# A nanobody against a hydrogenase maturation protease

The starting nanobody sits across a patch of helices and loops on a hydrogenase maturation protease from a Limisphaerales bacterium. The target sequence may be just one domain of that protein.

Target: MRCLVIGYGNPSRRDDGVGWFVIERLRDLRVWGIECVTAHQLEIEFADAVQGYDWVIFVDAAVDTQPGQVTVRELAPNVGLHAVSHFLTPEDVLGMCLAMHGKAPKGILISIGGADFDFGEGLTEVTQQAGEKVALALRNWLQHGKGRKSLIG

Starting nanobody: QVQLQESGGGLVQAGGSLRLSCAASGSTSNIFFEGWYRQAPGKEREQVAGIFSDGRTNYADSVKGRFTISRDNDTVYLQMNSLKPEDTAVYYCAAFSRHPRNPGEFYLYWGQGTQVTVSS

Predicted structure:
Amino acid sequence: MRCLVIGYGNPSRRDDGVGWFVIERLRDLRVWGIECVTAHQLEIEFADAVQGYDWVIFVDAAVDTQPGQVTVRELAPNVGLHAVSHFLTPEDVLGMCLAMHGKAPKGILISIGGADFDFGEGLTEVTQQAGEKVALALRNWLQHGKGRKSLIG
Amino acid sequence: QVQLQESGGGLVQAGGSLRLSCAASGSTSNIFFEGWYRQAPGKEREQVAGIFSDGRTNYADSVKGRFTISRDNDTVYLQMNSLKPEDTAVYYCAAFSRHPRNPGEFYLYWGQGTQVTVSS
Repeated sequence: MRCLVIGYGNPSRRDDGVGWFVIERLRDLRVWGIECVTAHQLEIEFADAVQGYDWVIFVDAAVDTQPGQVTVRELAPNVGLHAVSHFLTPEDVLGMCLAMHGKAPKGILISIGGADFDFGEGLTEVTQQAGEKVALALRNWLQHGKGRKSLIG
Repeated sequence: QVQLQESGGGLVQAGGSLRLSCAASGSTSNIFFEGWYRQAPGKEREQVAGIFSDGRTNYADSVKGRFTISRDNDTVYLQMNSLKPEDTAVYYCAAFSRHPRNPGEFYLYWGQGTQVTVSS
């Protein structure tokens, strides 16, 4: 089984860097059998790169949820692809992968509510604690199971 | 803007061959991927073959070894050999184009389709 974890966002915008934090924690925890990537935004190249994986897990920050709140949802590829106005979503990445390769990995989006998105580095305490819990949950899921329910615990 | 025009469809006996062409015109310099897709009556559209700007290709399992995608300038070809009745479908080409300034943006263009009918 091949799994890719993509943490994306802007670490120069406080809690918008929580996806990067989760990736750093996964590397520190020495989780086996995964590849980890950080990015400032999702890019077209990810649609090509993800095709070799069974699972792709996207981790980002959310601005419109309670700080520290973790939301996990299973993704469907966006099959109604048309001109995209600004930035790719995880569903767009999976949809482009499906269109270009005839298949797409299973996808999960983990969103972590942030408290502070001003210019600056470093996470608020509540967001960092949520990121830590997400990293531990991902390690457990990758070592023991693959269900959405088991990922949240 | 990109316009895509398919040609080369038609009626052919099982075991026969057809060559489809997809001519791209307009602002084609940002195209990074082109593909052939097909849709049979009552079925969902499926990817048949694709070609990246760097020359890499891929194929659906159902057509591997029988179909070959290639590109010459702004024209993409699909050579279809050993055709079977189940290959009967409308074939569409599509092009993915990068936004010239926004790396997270893309455009998707579709042709109008060309009918391929394989008789037994």

Residues are numbered sequentially along each chain, not by an antibody scheme. Every structure and outcome here is a computer prediction, with no laboratory measurement behind it.

The nanobody's Phe32, Phe33, Phe52 and Phe96 cover a largely nonpolar surface that includes the target's Ile44, Met96, Ala99 and Met100. Beside it, the binder's Arg56 and Arg98 form salt bridges with target Asp48 and Glu45, respectively. CDR3 also runs along the target loop from Leu81 to Leu88, while framework residues Tyr37 and Gln47 hydrogen-bond to the target's backbone.

## CDR3 along the target loop

The first design changes the binder's Tyr107 to Phe, and computed binding holds steady. Either ring rests on target Ala83, so the hydroxyl seems dispensable. A backbone hydrogen bond from the binder's Gly104 to target Leu88 disappears at no evident cost. The starting design stays in place.

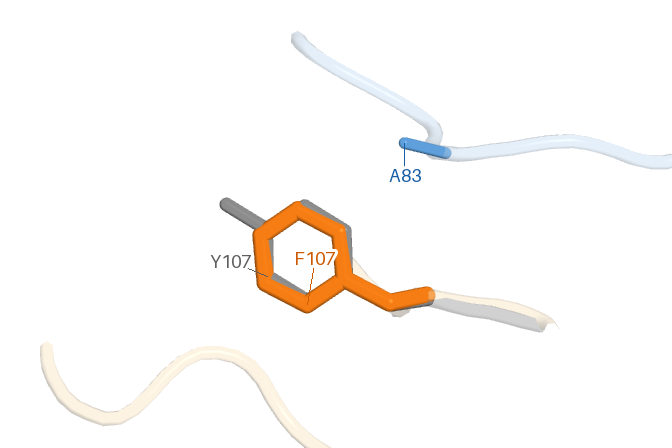
Tyr107 to Phe beside target Ala83, with the old side chain in gray, the new one in orange and target residues in blue. In every panel, a dashed line is a polar contact in that particular model; the text goes by what most predictions agree on, which may be fewer bonds.

Changing Gly104 to Arg also leaves computed binding about level. The backbone bond to target Leu88 gives way to a hydrogen bond with target Gln41 and packing against Gln41 and Phe87. The exchange may simply be an even one, and Gly104 stays.

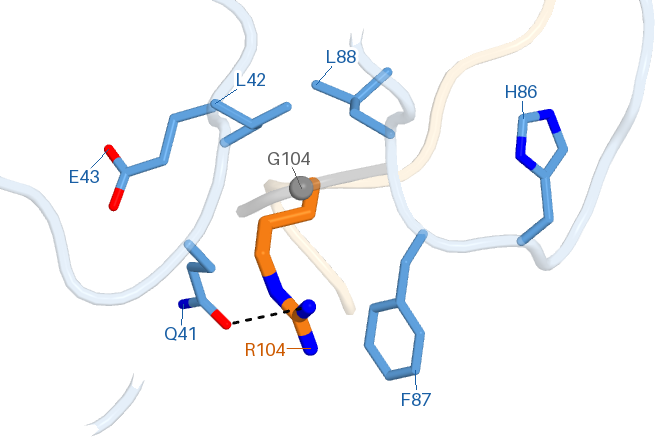
Gly104 to Arg near target Gln41, His86, Phe87 and Leu88.

## Position 106 and the CDR2 salt bridge

With Arg56 to Pro and Phe106 to Leu together, computed binding goes down sharply. The model cannot place this nanobody reliably. Proline cannot make the salt bridge to target Asp48, and leucine offers less surface than the ring that lay against target Ile44, Leu88 and Met96. Either loss could be responsible.

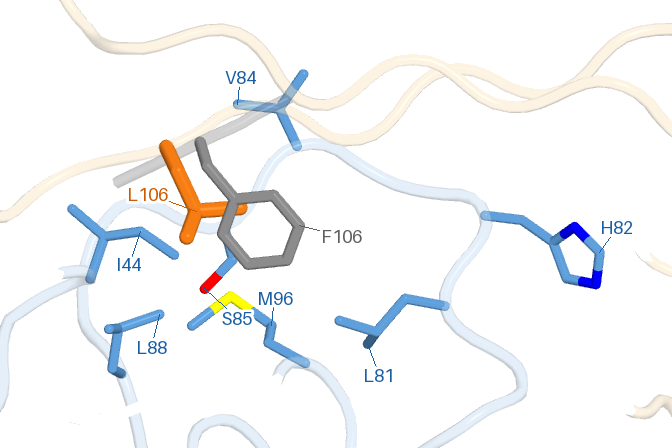
Phe106 to Leu among target Ile44, Leu81, Leu88 and Met96.

Next come Phe106 to Tyr and Leu108 to Val, and computed binding goes up. Tyr106 touches the same target residues as the phenylalanine, while Val108 still meets target Leu81. These contacts do not explain the gain or show which substitution supplies it. Both carry forward in the best design so far.

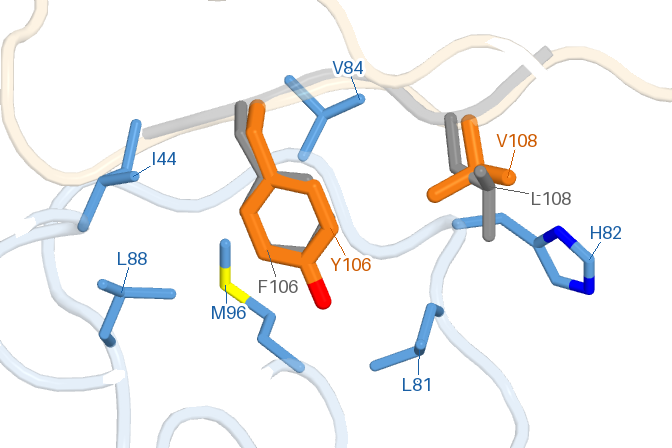
Phe106 to Tyr and Leu108 to Val near target Ile44, Leu81, Leu88 and Met96.

Arg56 to Lys, alone in CDR2, sends computed binding down. Lysine keeps the positive charge but loses the salt bridge to target Asp48 and finds no lasting partner. Arginine's longer reach and broad guanidinium group probably suit this carboxylate better.

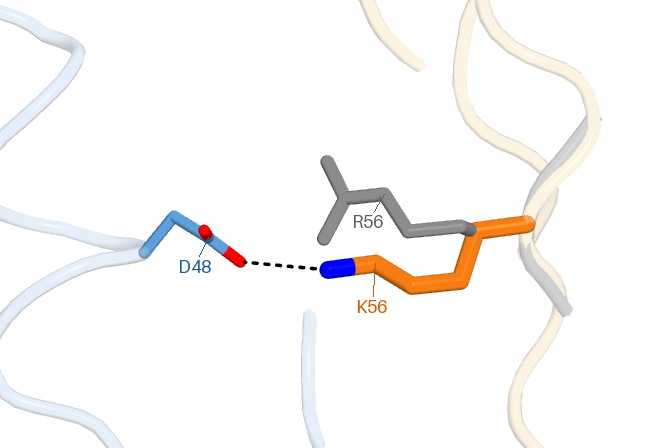
Arg56 to Lys opposite target Asp48.

## The methionine patch and the neighboring loop

When Phe33 to Tyr is paired with Phe96 to Gln, computed binding falls a long way. No dependable binding pose emerges. Both original rings touched target Met100, and Phe96 also reached target Leu81 and Ala99. Adding polar groups to this greasy surface is a plausible cause, though the two effects cannot be separated.

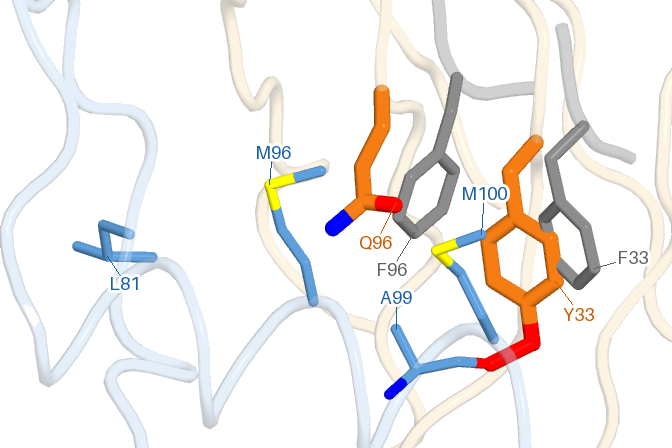
Phe33 to Tyr and Phe96 to Gln by target Leu81, Met96, Ala99 and Met100.

Glu105 to Ala makes little difference to computed binding. In the best design so far, this CDR3 glutamate lies along target Val84, Ser85 and His86 and hydrogen-bonds to the His86 backbone. Alanine only grazes the target, suggesting that those contacts add little overall. It is not kept.

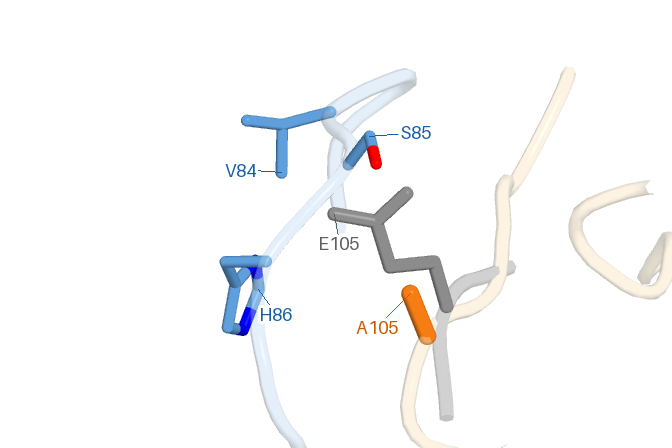
Glu105 to Ala beside target Val84, Ser85 and His86.

Computed binding goes down steeply with Phe96 to Tyr plus Asn102 to Gln. Tyr96 touches target Met96 instead of Leu81, Ala99 and Met100, and position 102 loses its faint contact with target His86. Elsewhere, the binder's Val108 leaves target Leu81 and bonds to the backbone of Ala83. The added hydroxyl may displace the ring and shift CDR3, but Gln102 could contribute too.

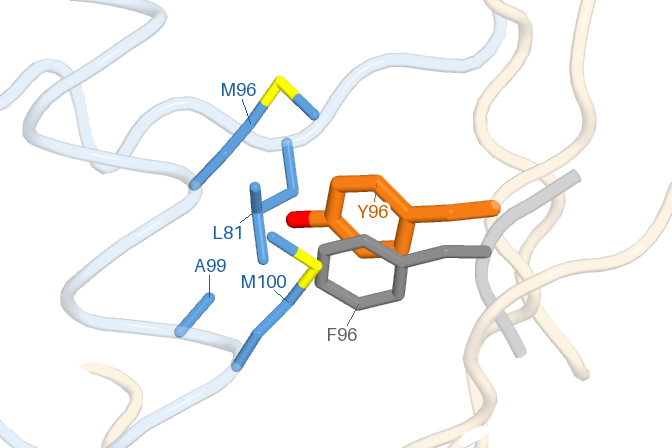
Phe96 to Tyr among target Leu81, Met96, Ala99 and Met100.

Combining Arg56 to Lys with Tyr106 to Met lowers computed binding. The bridge to target Asp48 is lost again, while methionine keeps the contacts with target Ile44, Leu88 and Met96. Lys56 was unfavorable alone, so this says little against Met106.

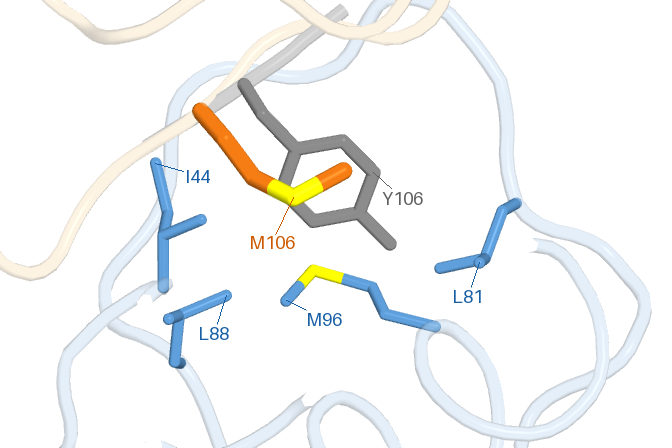
Tyr106 to Met near target Ile44, Leu81, Leu88 and Met96.

A design with Phe33 to Leu and Asn102 to Lys shows a large drop in computed binding. Its position on the target is uncertain. Leucine may cover target Met100 less well than the ring did, or lysine may sit poorly where asparagine brushed target His86.

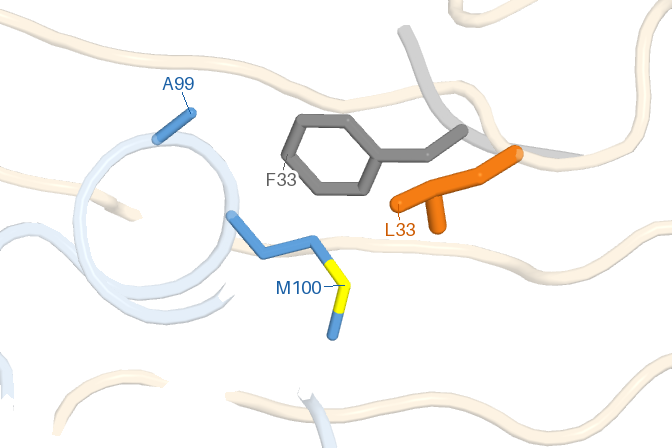
Phe33 to Leu next to target Ala99 and Met100.

For Glu105 to Phe, computed binding is essentially unchanged. The ring lies against target Ser85, His86 and Phe87 in place of glutamate's packing and hydrogen bond, and the binder's Pro103 now meets target Glu43. Acidic, small and aromatic side chains fare alike at 105, so the position appears permissive. The best design so far stands.

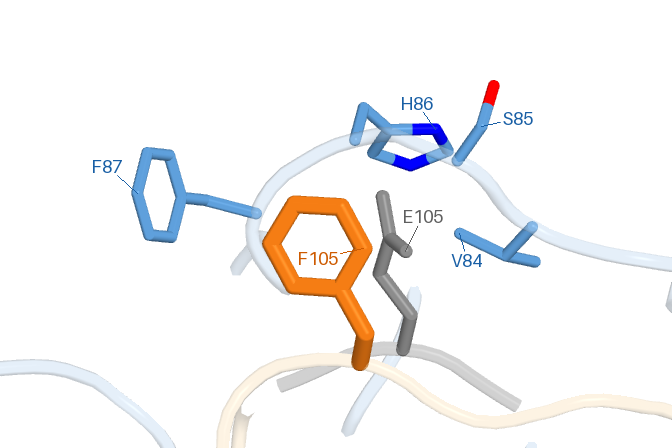
Glu105 to Phe along target Val84, Ser85, His86 and Phe87.

Phe96 to Leu together with Gly104 to Pro takes computed binding far down. The model settles on no convincing arrangement. Leucine removes the ring that spanned target Leu81, Ala99 and Met100. Proline restricts the backbone and lacks an amide hydrogen, which could disturb the pairing of position 104 with target Leu88. Neither is tested alone.

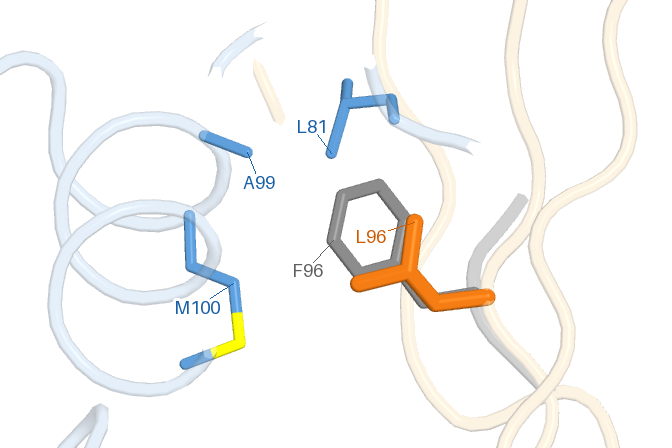
Phe96 to Leu near target Leu81, Ala99 and Met100.

With Glu105 to Gly and Tyr107 to Ala, computed binding rises. Both positions now touch the target only lightly: Gly105 skims Ile44, Ser85 and His86, and Ala107 skims Ala83 and Val84, where the tyrosine had packed on Val84. Their neighbor Tyr106, however, now pairs its backbone with target Ser85 and also reaches target Leu81 and Asp92. Less bulk and more flexibility may let CDR3 settle closer. The pair shares the credit, and this becomes the best design so far.

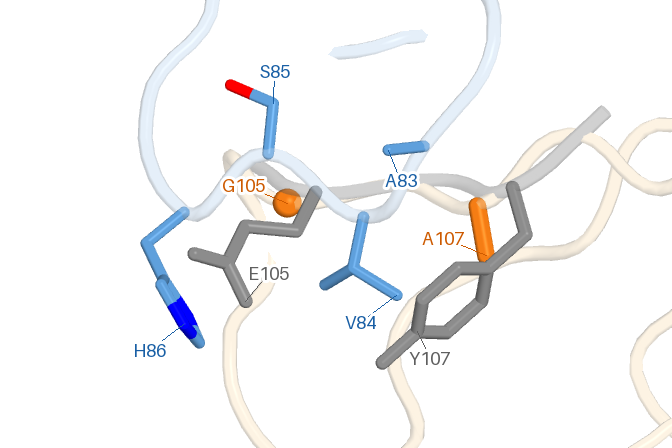
Glu105 to Gly and Tyr107 to Ala along target Ala83, Val84, Ser85 and His86.

## Around Ile44 and its acidic neighbors

On that background, Phe96 to Tyr with Arg98 to His brings computed binding down. Histidine still rests on target Ile44 but loses the salt bridge to Glu45. Tyr96 keeps only a light touch on target Met96 and Ala99, and the binder's Tyr106 and Val108 lose contact with target Leu81. Both the missing charge pair and the looser packing could matter.

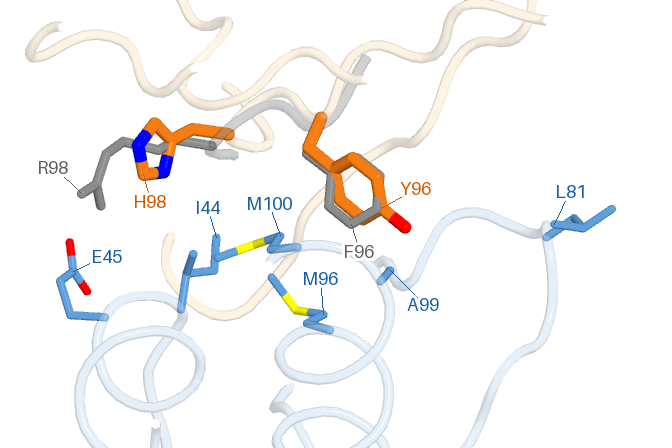
Phe96 to Tyr and Arg98 to His near target Ile44, Glu45, Leu81, Met96, Ala99 and Met100.

Phe32 to Glu and Tyr106 to Asp together cut computed binding heavily. The prediction gives no trustworthy pose. Both rings had covered target Ile44 and Met96. Their replacements would put negative charge on a nonpolar surface bordered by target Glu45, Asp48 and Asp92, a likely mismatch at either position.

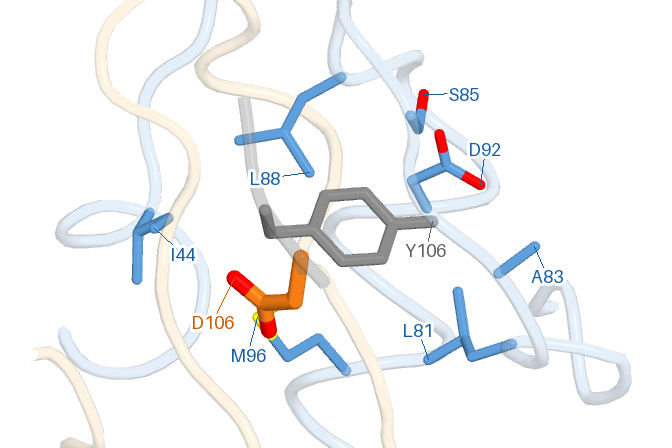
Tyr106 to Asp, overlaid on the earlier design's pose, with target Ile44, Leu81, Leu88, Asp92 and Met96.

With Phe32 to Tyr alone in CDR1, computed binding goes up by a wide margin. The ring keeps target Ile44 and Met100, leaves Met96, and gains packing on Glu45 and Asp48 along with a hydrogen bond to Asp48. Meanwhile, the binder's Tyr106 leaves target Ile44 and hydrogen-bonds to Asp92. Tyrosine probably suits this border because its ring covers nonpolar surface while its hydroxyl reaches an acid. The substitution is kept.

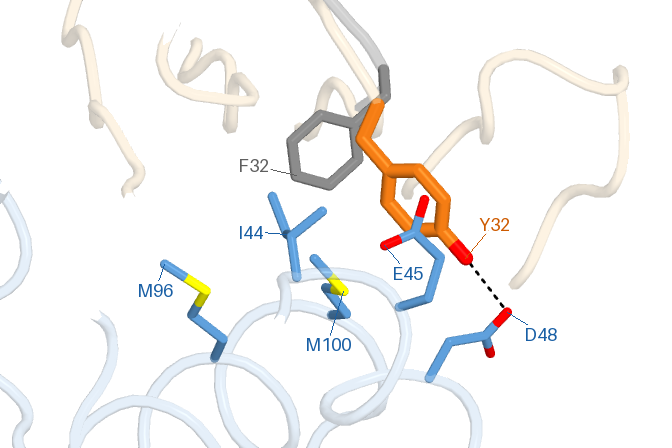
Phe32 to Tyr among target Ile44, Glu45, Asp48, Met96 and Met100.

## The whole interface

That design is the best overall, carrying Tyr32, Gly105, Tyr106, Ala107 and Val108. Its computed binding is far above the starting nanobody's, and its interface is predicted with confidence.

Final nanobody: QVQLQESGGGLVQAGGSLRLSCAASGSTSNIYFEGWYRQAPGKEREQVAGIFSDGRTNYADSVKGRFTISRDNDTVYLQMNSLKPEDTAVYYCAAFSRHPRNPGGYAVYWGQGTQVTVSS

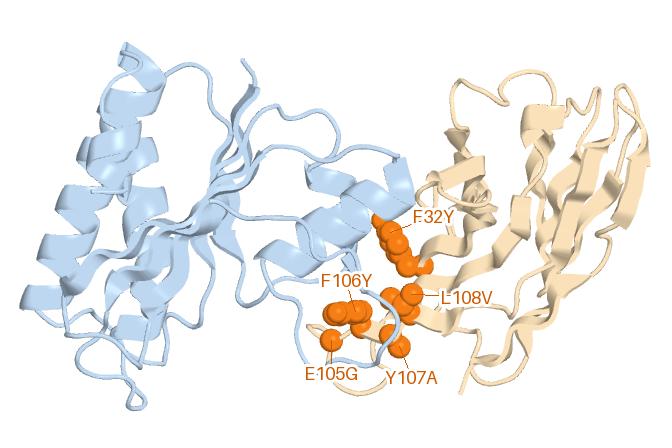
The final complex, with the target in pale blue, the binder in pale orange and the changed side chains as orange spheres.

The predictions favor aromatic cover over the target's Ile44, Leu88, Met96 and Met100. At binder positions 32 and 106, they favor tyrosine, whose hydroxyl can reach target Asp48 and Asp92, respectively. At 33 and 96, phenylalanine is the safer choice: every design replacing either fares worse, though always with a second substitution present.

For the acidic edge, they favor Arg56 against target Asp48, where lysine falls short, and less conclusively Arg98 against Glu45. Along the target's Leu81 to Leu88 loop, they favor backbone hydrogen bonds and small residues at binder positions 105 and 107 together, with Val108 on Leu81.

The changes to avoid are those that break the salt bridges, shrink the central rings or put acids at 32 and 106. Proline at 56 or 104 is also suspect, and extra side-chain contacts at 104 or 105 bring no predicted gain.